The target is the single-stranded DNA-binding protein of Mycobacteriaceae.

Target sequence: MFETPITVVGNIVTNPFRQRVGDQEVIRFRMASNSRRRTPDGGWEPGNSLFVSVSCWGKLVTGVGASLGKGDAVIVVGQVYTSEYDDREGVRRSSVEVRATAVGPDLNRCVARIETLRQTGAPGAADAPEAAETDADADTDVPSDELGDTADPEALPLSA

Starting minibinder sequence: HRRAEAERLFEDMYGGLTPDQIQAFAHADVKDDGSEDAEEYLRALADGDLDRALYYFARVFLQ

Co-folded model of the target and the binder:
């Protein structure tokens, strides 16, 4: 297993910014996930915090760029890893990074209207995947064509 | 000049963050760049030399 999956719920704390990397674009933003903890007398106090850098590639660039900004409540699904470096004083530092596979508004905390991306929009819309993207497998990977007329075979495809 | 554009983008990317958070995220933002401009950018941030940092920031992010 190469990667650690994560779901992060929190708020965007810096404006998403677009960056060109080779022939591709990425959108990056920082988000914070701040928990609250119950006190013995039923009150609340600050709990644990998670502060991460989120990177969004491919089709997420269009959706995040058009839809989300600083302050927005979001849910991010992706893979988490640590980036390490030594600062100028020789102290080992690290930051938590998430490569997003999905990003959406947290509708428990906001209202959103959904605009579906269409492949046949205006010419030059964000629908020109000429680069070698691994995201093509997601579109061709639809095996849920109801071949299951047979009752439950004991070989359930459990993939974790 | 490109200085104002660089300042605006820098504020978008890092506004409201502490210096330590800015350093950590700047490192993540340029870790795959590999250029001397990216290294000088990180060094200028660590030195607290914002003018030099913005100069190299523009070279990395604004072309």
């Amino acid at each position: 297993m190469f990667e650690t999956p994560i779901t992060v719920v929190g708020n965007i704390v810096t404006n998403p910014f677009r960056q060109r990397v080779g022939d591709q674009e990425v959108i990056r933003f920082r988000m914070a996930s701040n928990s609250r903890r119950r006190t013995p007398d039923g009150g609340w106090e600050p709990g644990n915090s998670l502060f991460v850098s989120v990177s969004c590639w491919g089709k997420l660039v269009t959706g995040v760029g058009a839809s989300l900004g600083k302050g927005d409540a979001v849910i991010v699904v992706g893979q988490v890893y640590t980036s390490e470096y030594d600062d100028r004083e020789g102290v080992r530092r690290s930051s938590v990074e998430v490569r997003a596979t999905a990003v959406g508004p947290d509708l428990n905390r906001c209202v959103a209207r959904i605009e579906t991306l269409r492949q046949t929009g205006a010419p030059g819309a964000a629908d020109a995947p000429e680069a070698a993207e691994t995201d093509a497998d997601a579109d061709t990977d639809v095996p849920s064509d109801e071949l299951g007329d047979t009752a439950d075979p004991e070989a359930l495809p459990l993939s974790a | 000049h490109r200085r104002a554009e660089a300042e605006r983008l820098f504020e978008d990317m890092y506004g409201g963050l502490t210096p330590d958070q800015i350093q950590a995220f700047a490192h993540a933002d340029v870790k795959d760049d590999g250029s001397e401009d990216a290294e000088e950018y990180l060094r200028a941030l660590a030195d607290g030399d914002l003018d030099r940092a913005l100069y190299y920031f523009a070279r990395v992010f604004l072309q």

All structures and changes in binding described here are computed, not measured.

The first step is Arg43→Asp, in helix 3 of the binder. The starting design has no reliable docking position, so no partner can be assigned to the arginine. With this mutation, predicted affinity rises sharply, and the variant becomes the current lead. Asp43 makes a backbone hydrogen bond to target Arg88. Replacing a positive charge with a negative one probably eases the approach to this basic loop.

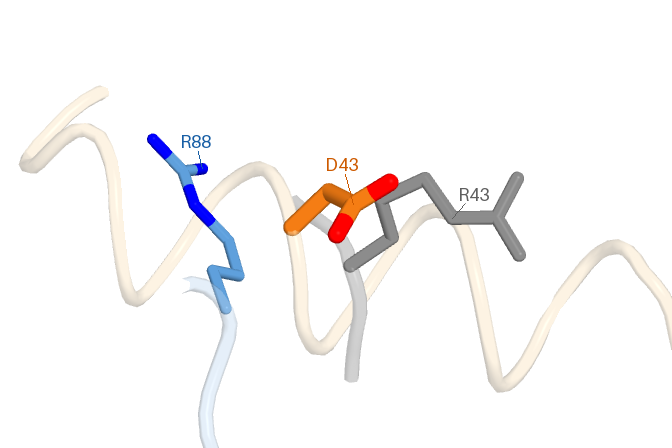
Arg43→Asp beside target Arg88, with the old side chain gray, the new one orange and target residues blue. The close-ups each come from a single predicted structure, whose polar contacts are dashed; the discussion ignores those that don't recur across predictions.

Step 2 combines Phe25→Ser, Asp43→Glu and Ala46→Trp. Phe25, in helix 2, lies against target Arg30, Phe51, Val52, Ser53 and Ser95, while Asp43 and Ala46, in helix 3, meet target Arg88. The affinity prediction comes out about level, and the lead stands. Ser25 keeps only target Arg30, Glu43 rests against target Arg88, and Trp46 spreads across target Asp87, Arg88 and Arg93. Gains at the loop may offset the missing ring.

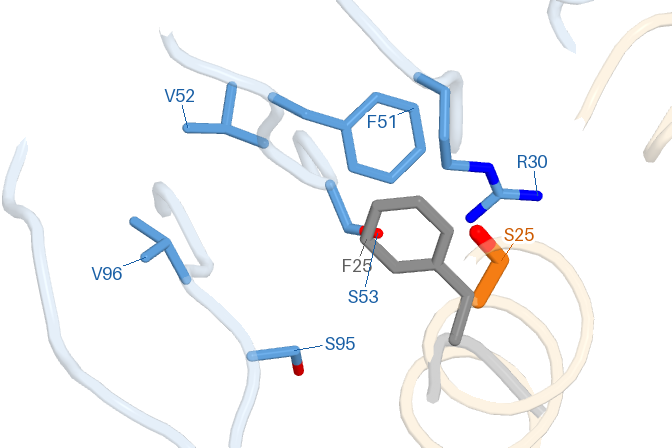
Phe25→Ser with target Arg30, Phe51, Val52, Ser53 and Ser95.

Step 3 tests Ala28→Ile in helix 2, where the alanine grazes target Ser83, Ser95 and Glu97. According to the model, the mutation likely has little effect on binding, and it is set aside. Isoleucine fills the space against target Arg28, Ser83 and Glu97. However, binder Phe25 loses target Ser95 and binder Lys31 nears the like-charged target Arg28, which may cancel the benefit.

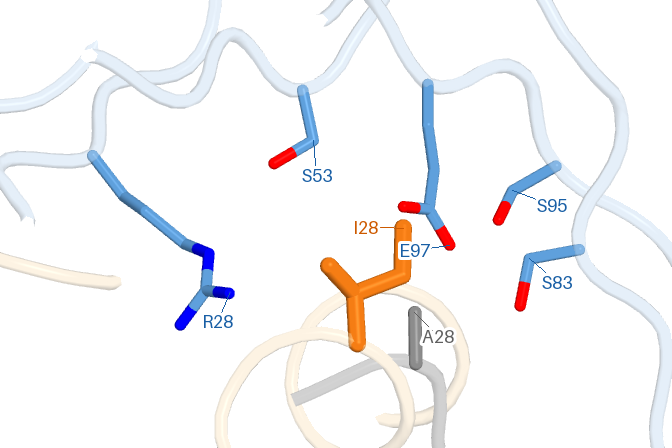
Ala28→Ile with target Arg28, Ser83, Ser95 and Glu97.

Step 4 pairs Met13→Tyr with Leu17→Asn. Met13, in helix 1, rests on target Phe17 and makes a backbone hydrogen bond to target Arg30; Leu17, in the following loop, contacts target Thr14. Predicted affinity drops far below that of the current lead, and no dependable pose remains. A rigid ring may fit poorly where flexible methionine lay, or asparagine may weaken a nonpolar contact.

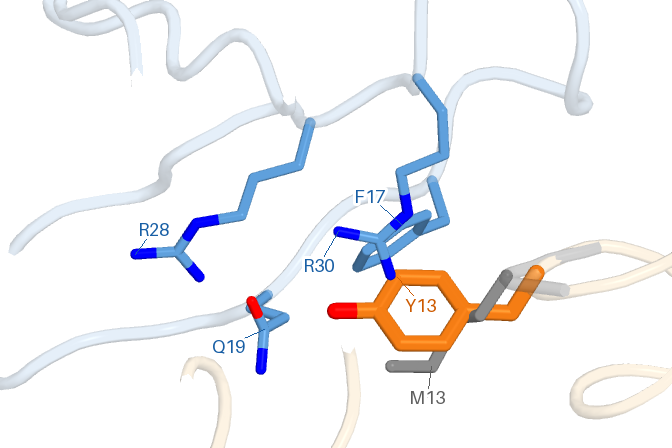
Met13→Tyr, overlaid on the earlier pose, near target Phe17 and Arg30.

Step 5 introduces Leu9→Tyr and Ala28→Val. Leu9, in helix 1, brushes target Phe17, and Ala28 lightly meets target Ser83, Ser95 and Glu97. Following these mutations, the target is expected to be bound much less well. Tyr9 finds no stable partner, while Val28 contacts target Ser53 and Glu97. The binder also loses the Met13 hydrogen bond and the contact between its Phe25 and target Ser95. The helices may have shifted, though neither mutation can be singled out.

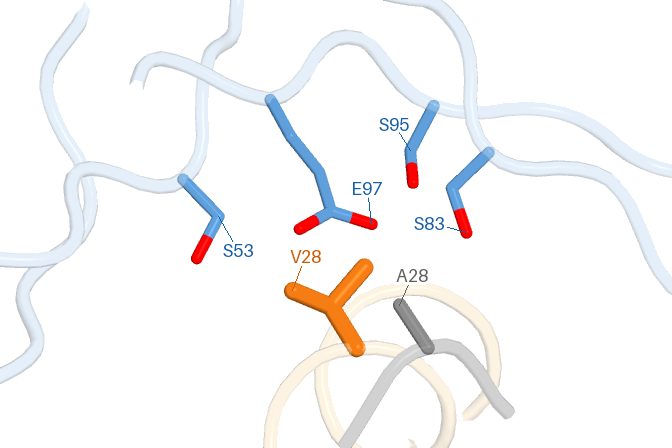
Ala28→Val with target Ser53, Ser83, Ser95 and Glu97.

In step 6, Leu17→Glu and Phe25→Trp replace the leucine against target Thr14 and the ring on the strands around target Phe51. The variant shows greatly reduced predicted binding. It has no reliable pose, so the cause is uncertain: glutamate puts charge into a nonpolar contact, and tryptophan may be too large for its site.

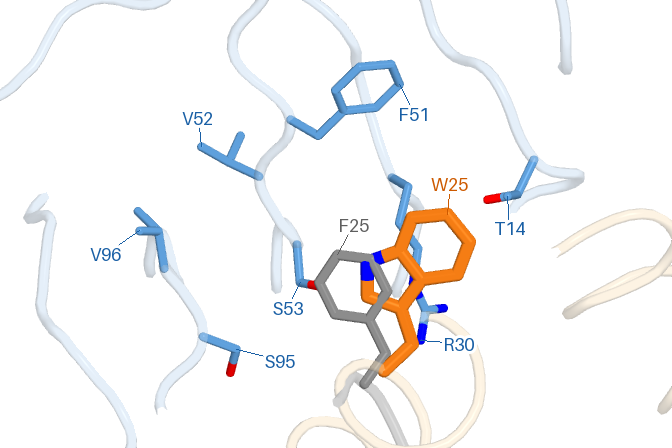
Phe25→Trp with target Arg30, Phe51, Val52, Ser53 and Ser95.

Step 7 makes Gln21→Ser and Phe25→Asp, both in helix 2. Gln21 skims target Phe51, which is also part of the surface beneath binder Phe25. With the binder so modified, its predicted affinity falls steeply, and the model cannot place it with confidence. Serine at 25 was tolerated in step 2, so loss of the ring is an incomplete explanation. Burying a charge may be costly, or Gln21 may matter.

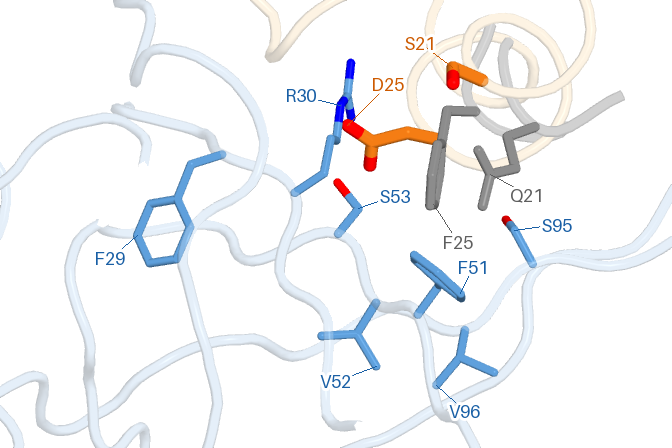
Phe25→Asp and Gln21→Ser, overlaid on the earlier pose, near target Arg30, Phe51 and Ser53.

Step 8 brings together His1→Gln, His27→Tyr and Ala46→Asp. His1 has no lasting target contact, His27 in helix 2 leans on target Tyr85, and Ala46 on target Arg88. The affinity prediction comes out far lower. Gln1 stays free, and Tyr27 contacts target Ser83, Glu84 and Tyr85, hydrogen bonding to the backbone of Glu84. Asp46, however, lands beside target Asp87. Repulsion between these acids plausibly outweighs the added contacts.

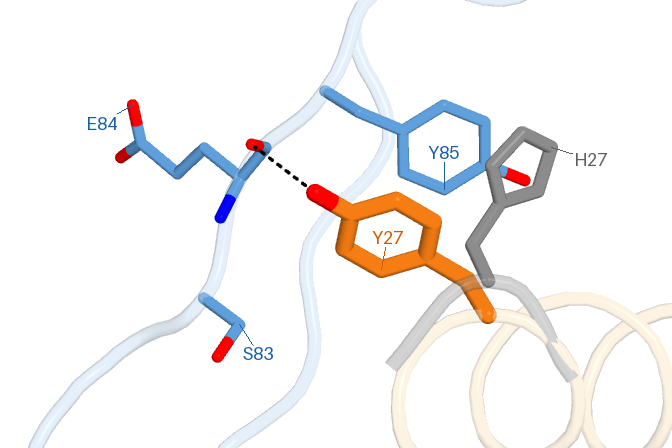
His27→Tyr with target Ser83, Glu84 and Tyr85.

Step 9 is Gln23→Met alone, at a helix 2 position that just reaches target Tyr85. According to the model, it likely weakens binding severely, and the lead is kept. The variant has no trustworthy pose. So light a contact does not explain so large a loss.

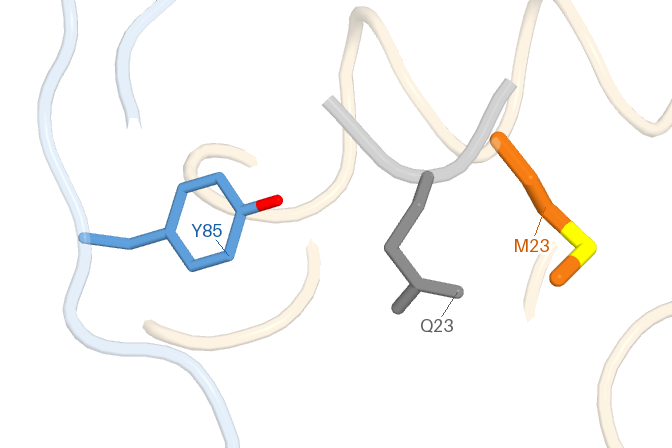
Gln23→Met, overlaid on the earlier pose, beside target Tyr85.

Step 10 combines Ala24→Ile, Phe25→Leu and Ala46→Phe. Ala24, in helix 2, grazes target Tyr85, Ser94 and Ser95; Phe25 covers the patch around target Phe51, and Ala46 meets target Arg88. Predicted affinity roughly matches that of the current lead, which is retained. Ile24 contacts target Arg93 and Ser95, Leu25 keeps target Arg30 and Phe51, and Phe46 lies along target Asp87, Arg88 and Glu89. Binder Asp43 gains a salt bridge to target Arg88, but the Met13 hydrogen bond disappears. These gains and losses appear to balance.

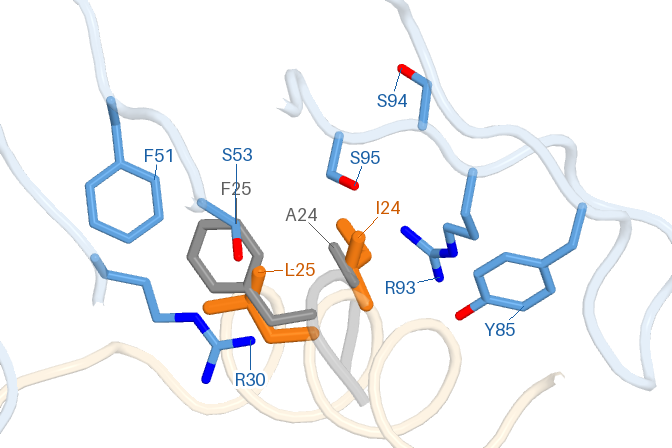
Phe25→Leu and Ala24→Ile with target Arg30, Phe51, Arg93 and Ser95.

Step 11 applies Met13→Leu, Gln23→Ile and Asp29→Phe. Met13 meets target Phe17 and Arg30, Gln23 brushes target Tyr85, and Asp29, in helix 2, forms a salt bridge with target Arg30. After these mutations, the target is expected to be bound far more weakly, and no reliable pose emerges. Phenylalanine cannot supply the salt bridge, which is one plausible cause among these changes.

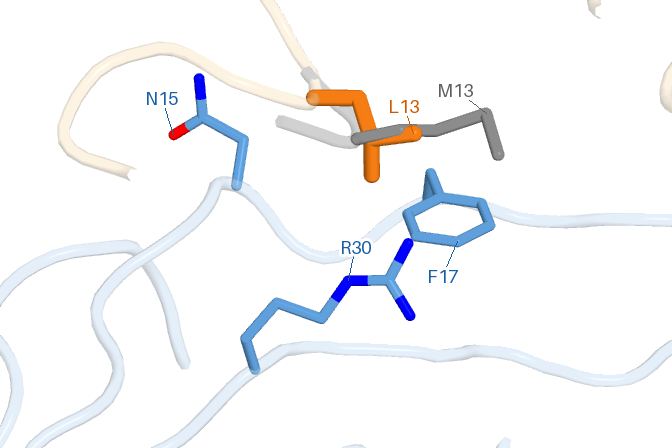
Met13→Leu, overlaid on the earlier pose, near target Asn15, Phe17 and Arg30.

Step 12 joins Phe25→Tyr to Ala28→Ile, altering the ring over target Arg30, Phe51 and Ser53 and the alanine near target Ser83 and Glu97. The variant shows improved predicted binding and becomes the current lead, carrying both mutations alongside Asp43. Tyr25 lies against target Arg30 and Ser53, and Ile28 against target Arg28, Ser83 and Glu97. Since Ile28 alone changed little, the gain seems to need the tyrosine, perhaps in partnership with it. A hydroxyl-bearing ring may suit these polar neighbors.

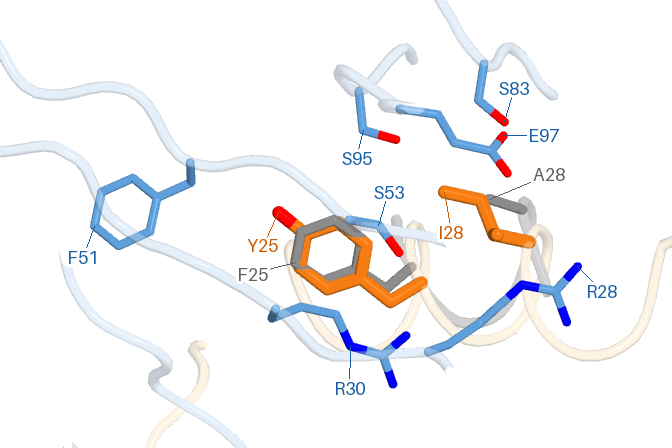
Phe25→Tyr and Ala28→Ile with target Arg28, Arg30, Ser53, Ser83 and Glu97.

Step 13 makes Tyr14→Arg, Gln23→Met and Ala24→Leu. Tyr14, in helix 1, lightly touches target Thr14 and Arg30, while Gln23 and Ala24 now both rest on target Tyr85. These mutations send predicted affinity down sharply and leave the docking position uncertain. Arginine could be repelled by target Arg30, although Gln23→Met was also damaging on its own in the previous lead.

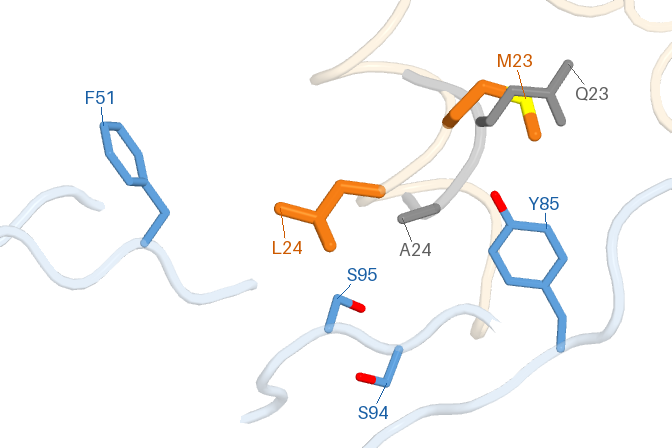
Ala24→Leu and Gln23→Met, overlaid on the earlier pose, near target Tyr85, Ser94 and Ser95.

Step 14 tests Ala24→Asn, replacing the methyl group against target Tyr85. The affinity prediction comes out lower, and the alanine stays. Asn24 hydrogen bonds to target Tyr85 and to the backbone of target Ser94. Those bonds may fail to repay the cost of stripping water from the amide, and asparagine is also less favorable in a helix.

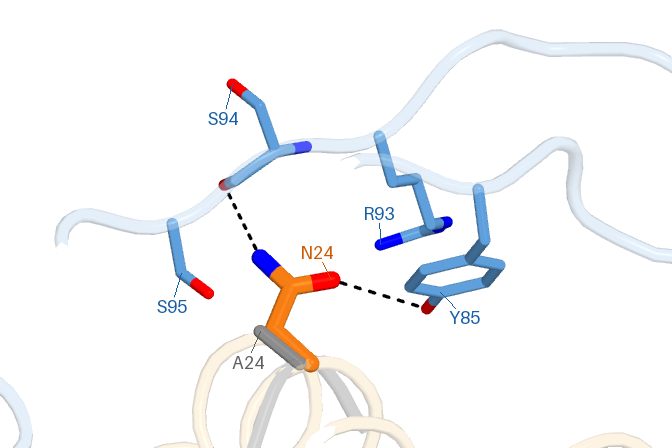
Ala24→Asn with target Tyr85, Arg93, Ser94 and Ser95.

Step 15 combines His1→Asn, Gln23→Met and Glu36→Asp. Neither His1, at the amino terminus, nor Glu36, in helix 3, holds a steady target contact; Gln23 rests on target Tyr85. According to the model, the combination likely enhances binding, and all three mutations enter the current lead. Asn1 and Asp36 remain unengaged, and Met23 only skims target Tyr85, so the contacts do not account for the gain. The contrast with step 9 suggests that the effect of Met23 depends on the surrounding sequence.

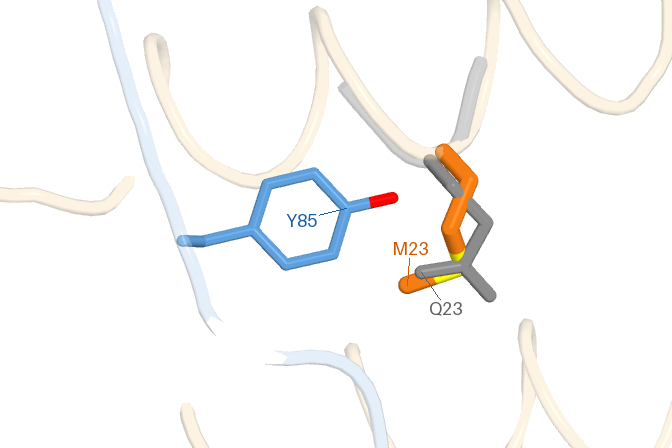
Gln23→Met beside target Tyr85.

Step 16 introduces Met13→Gln, Tyr25→Phe and Ile28→Ala. Met13 lies on target Phe17, Tyr25 on target Arg30 and Ser53, and Ile28 on target Arg28, Ser83 and Glu97. Predicted affinity is greatly decreased relative to the current lead, with no dependable pose. Undoing step 12 while making position 13 polar probably weakens several supports at once.

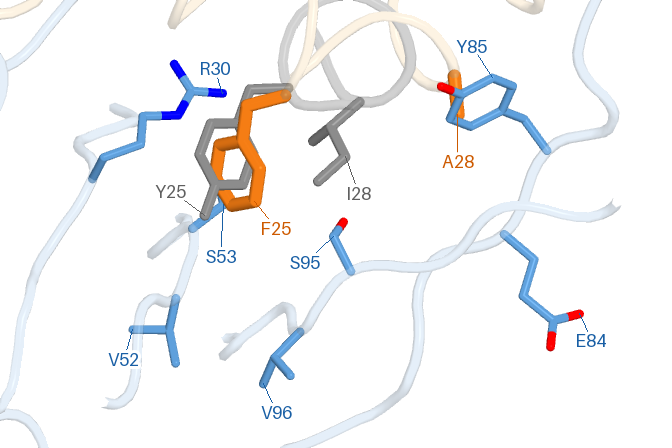
Tyr25→Phe and Ile28→Ala, overlaid on the earlier pose, near target Arg30, Ser53 and Ser95.

Step 17 makes Ala24→Trp, Ala46→Asp and Phe61→Leu. Ala24 grazes target Tyr85 and Ser95, Ala46 contacts target Arg88, and Phe61, in helix 4, brushes target Phe17 and Gln19. Following these mutations, the target is expected to be bound much more poorly, and the model finds no convincing placement. Tryptophan may crowd the site, and Asp46 may again be repelled by target Asp87.

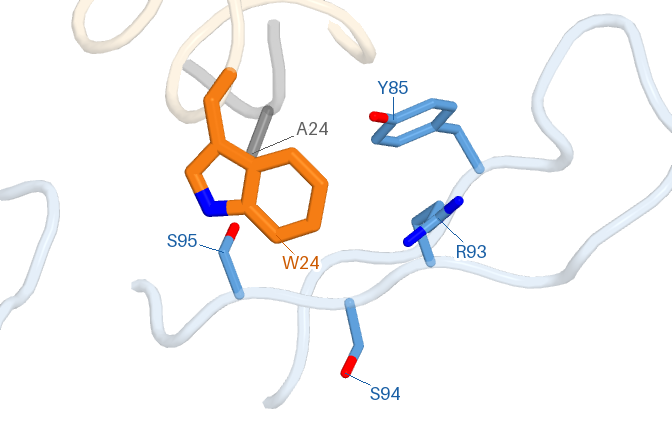
Ala24→Trp, overlaid on the earlier pose, near target Tyr85, Arg93, Ser94 and Ser95.

Step 18 is Tyr25→Phe alone, removing the hydroxyl from the ring against target Arg30 and Ser53. The variant shows reduced predicted binding, so tyrosine is kept. Phenylalanine retains those partners and adds target Phe51 and Val52, yet the broader contact brings no advantage. This isolates a preference for the hydroxyl, perhaps because it suits the polar surroundings, although no specific hydrogen bond is evident.

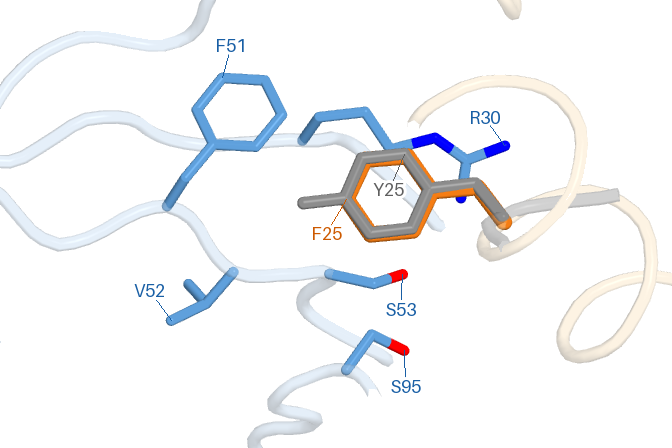
Tyr25→Phe with target Arg30, Phe51, Val52 and Ser53.

The best design overall is the lead from step 15, carrying His1→Asn, Gln23→Met, Phe25→Tyr, Ala28→Ile, Glu36→Asp and Arg43→Asp. Its modelled interface is confident, and its predicted binding is far better than that of the starting design.

Final sequence: NRRAEAERLFEDMYGGLTPDQIMAYAHIDVKDDGSDDAEEYLDALADGDLDRALYYFARVFLQ

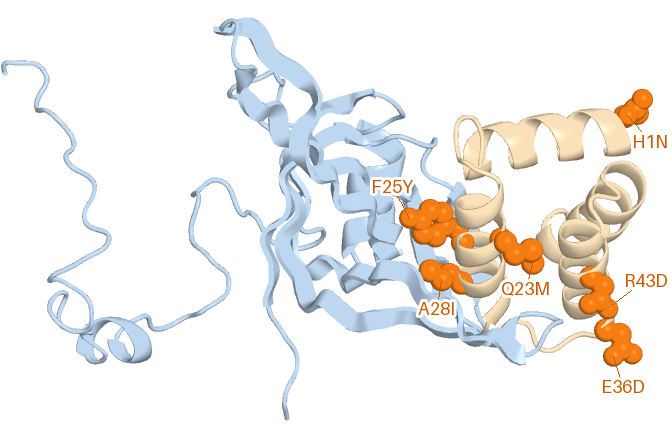
The final complex, with the target pale blue, the binder pale orange and side chains that differ from the start as orange spheres.

Against this target, the predictions favor a binder that covers the strands with helix 2 and offers acidic groups to the arginines. On that helix they favor tyrosine at 25 against target Arg30 and Ser53, accompanied by isoleucine at 28 against target Arg28, Ser83 and Glu97. Binder Asp29 pairs with target Arg30 and makes a backbone hydrogen bond to target Gln19, binder Lys31 pairs with target Glu97, and binder His27 rests on target Tyr85. Near target Arg88, aspartate is strongly preferred to arginine at binder position 43, though the final salt bridge comes from binder Asp47. At the other edge, binder Asp12 hydrogen bonds to target Asn15, while the nonpolar Met13 and Leu17 cover target Phe17 and Thr14.

The predictions disfavor asparagine at binder position 24 and, in the final setting, phenylalanine at 25. Replacing Met13, Leu17 or Asp29, or placing aspartate at 25 or 46, also looks unfavorable, although these changes were tested only in combinations. Added contacts alone do not ensure better predicted binding; the charge and polarity of each side chain appear to matter too.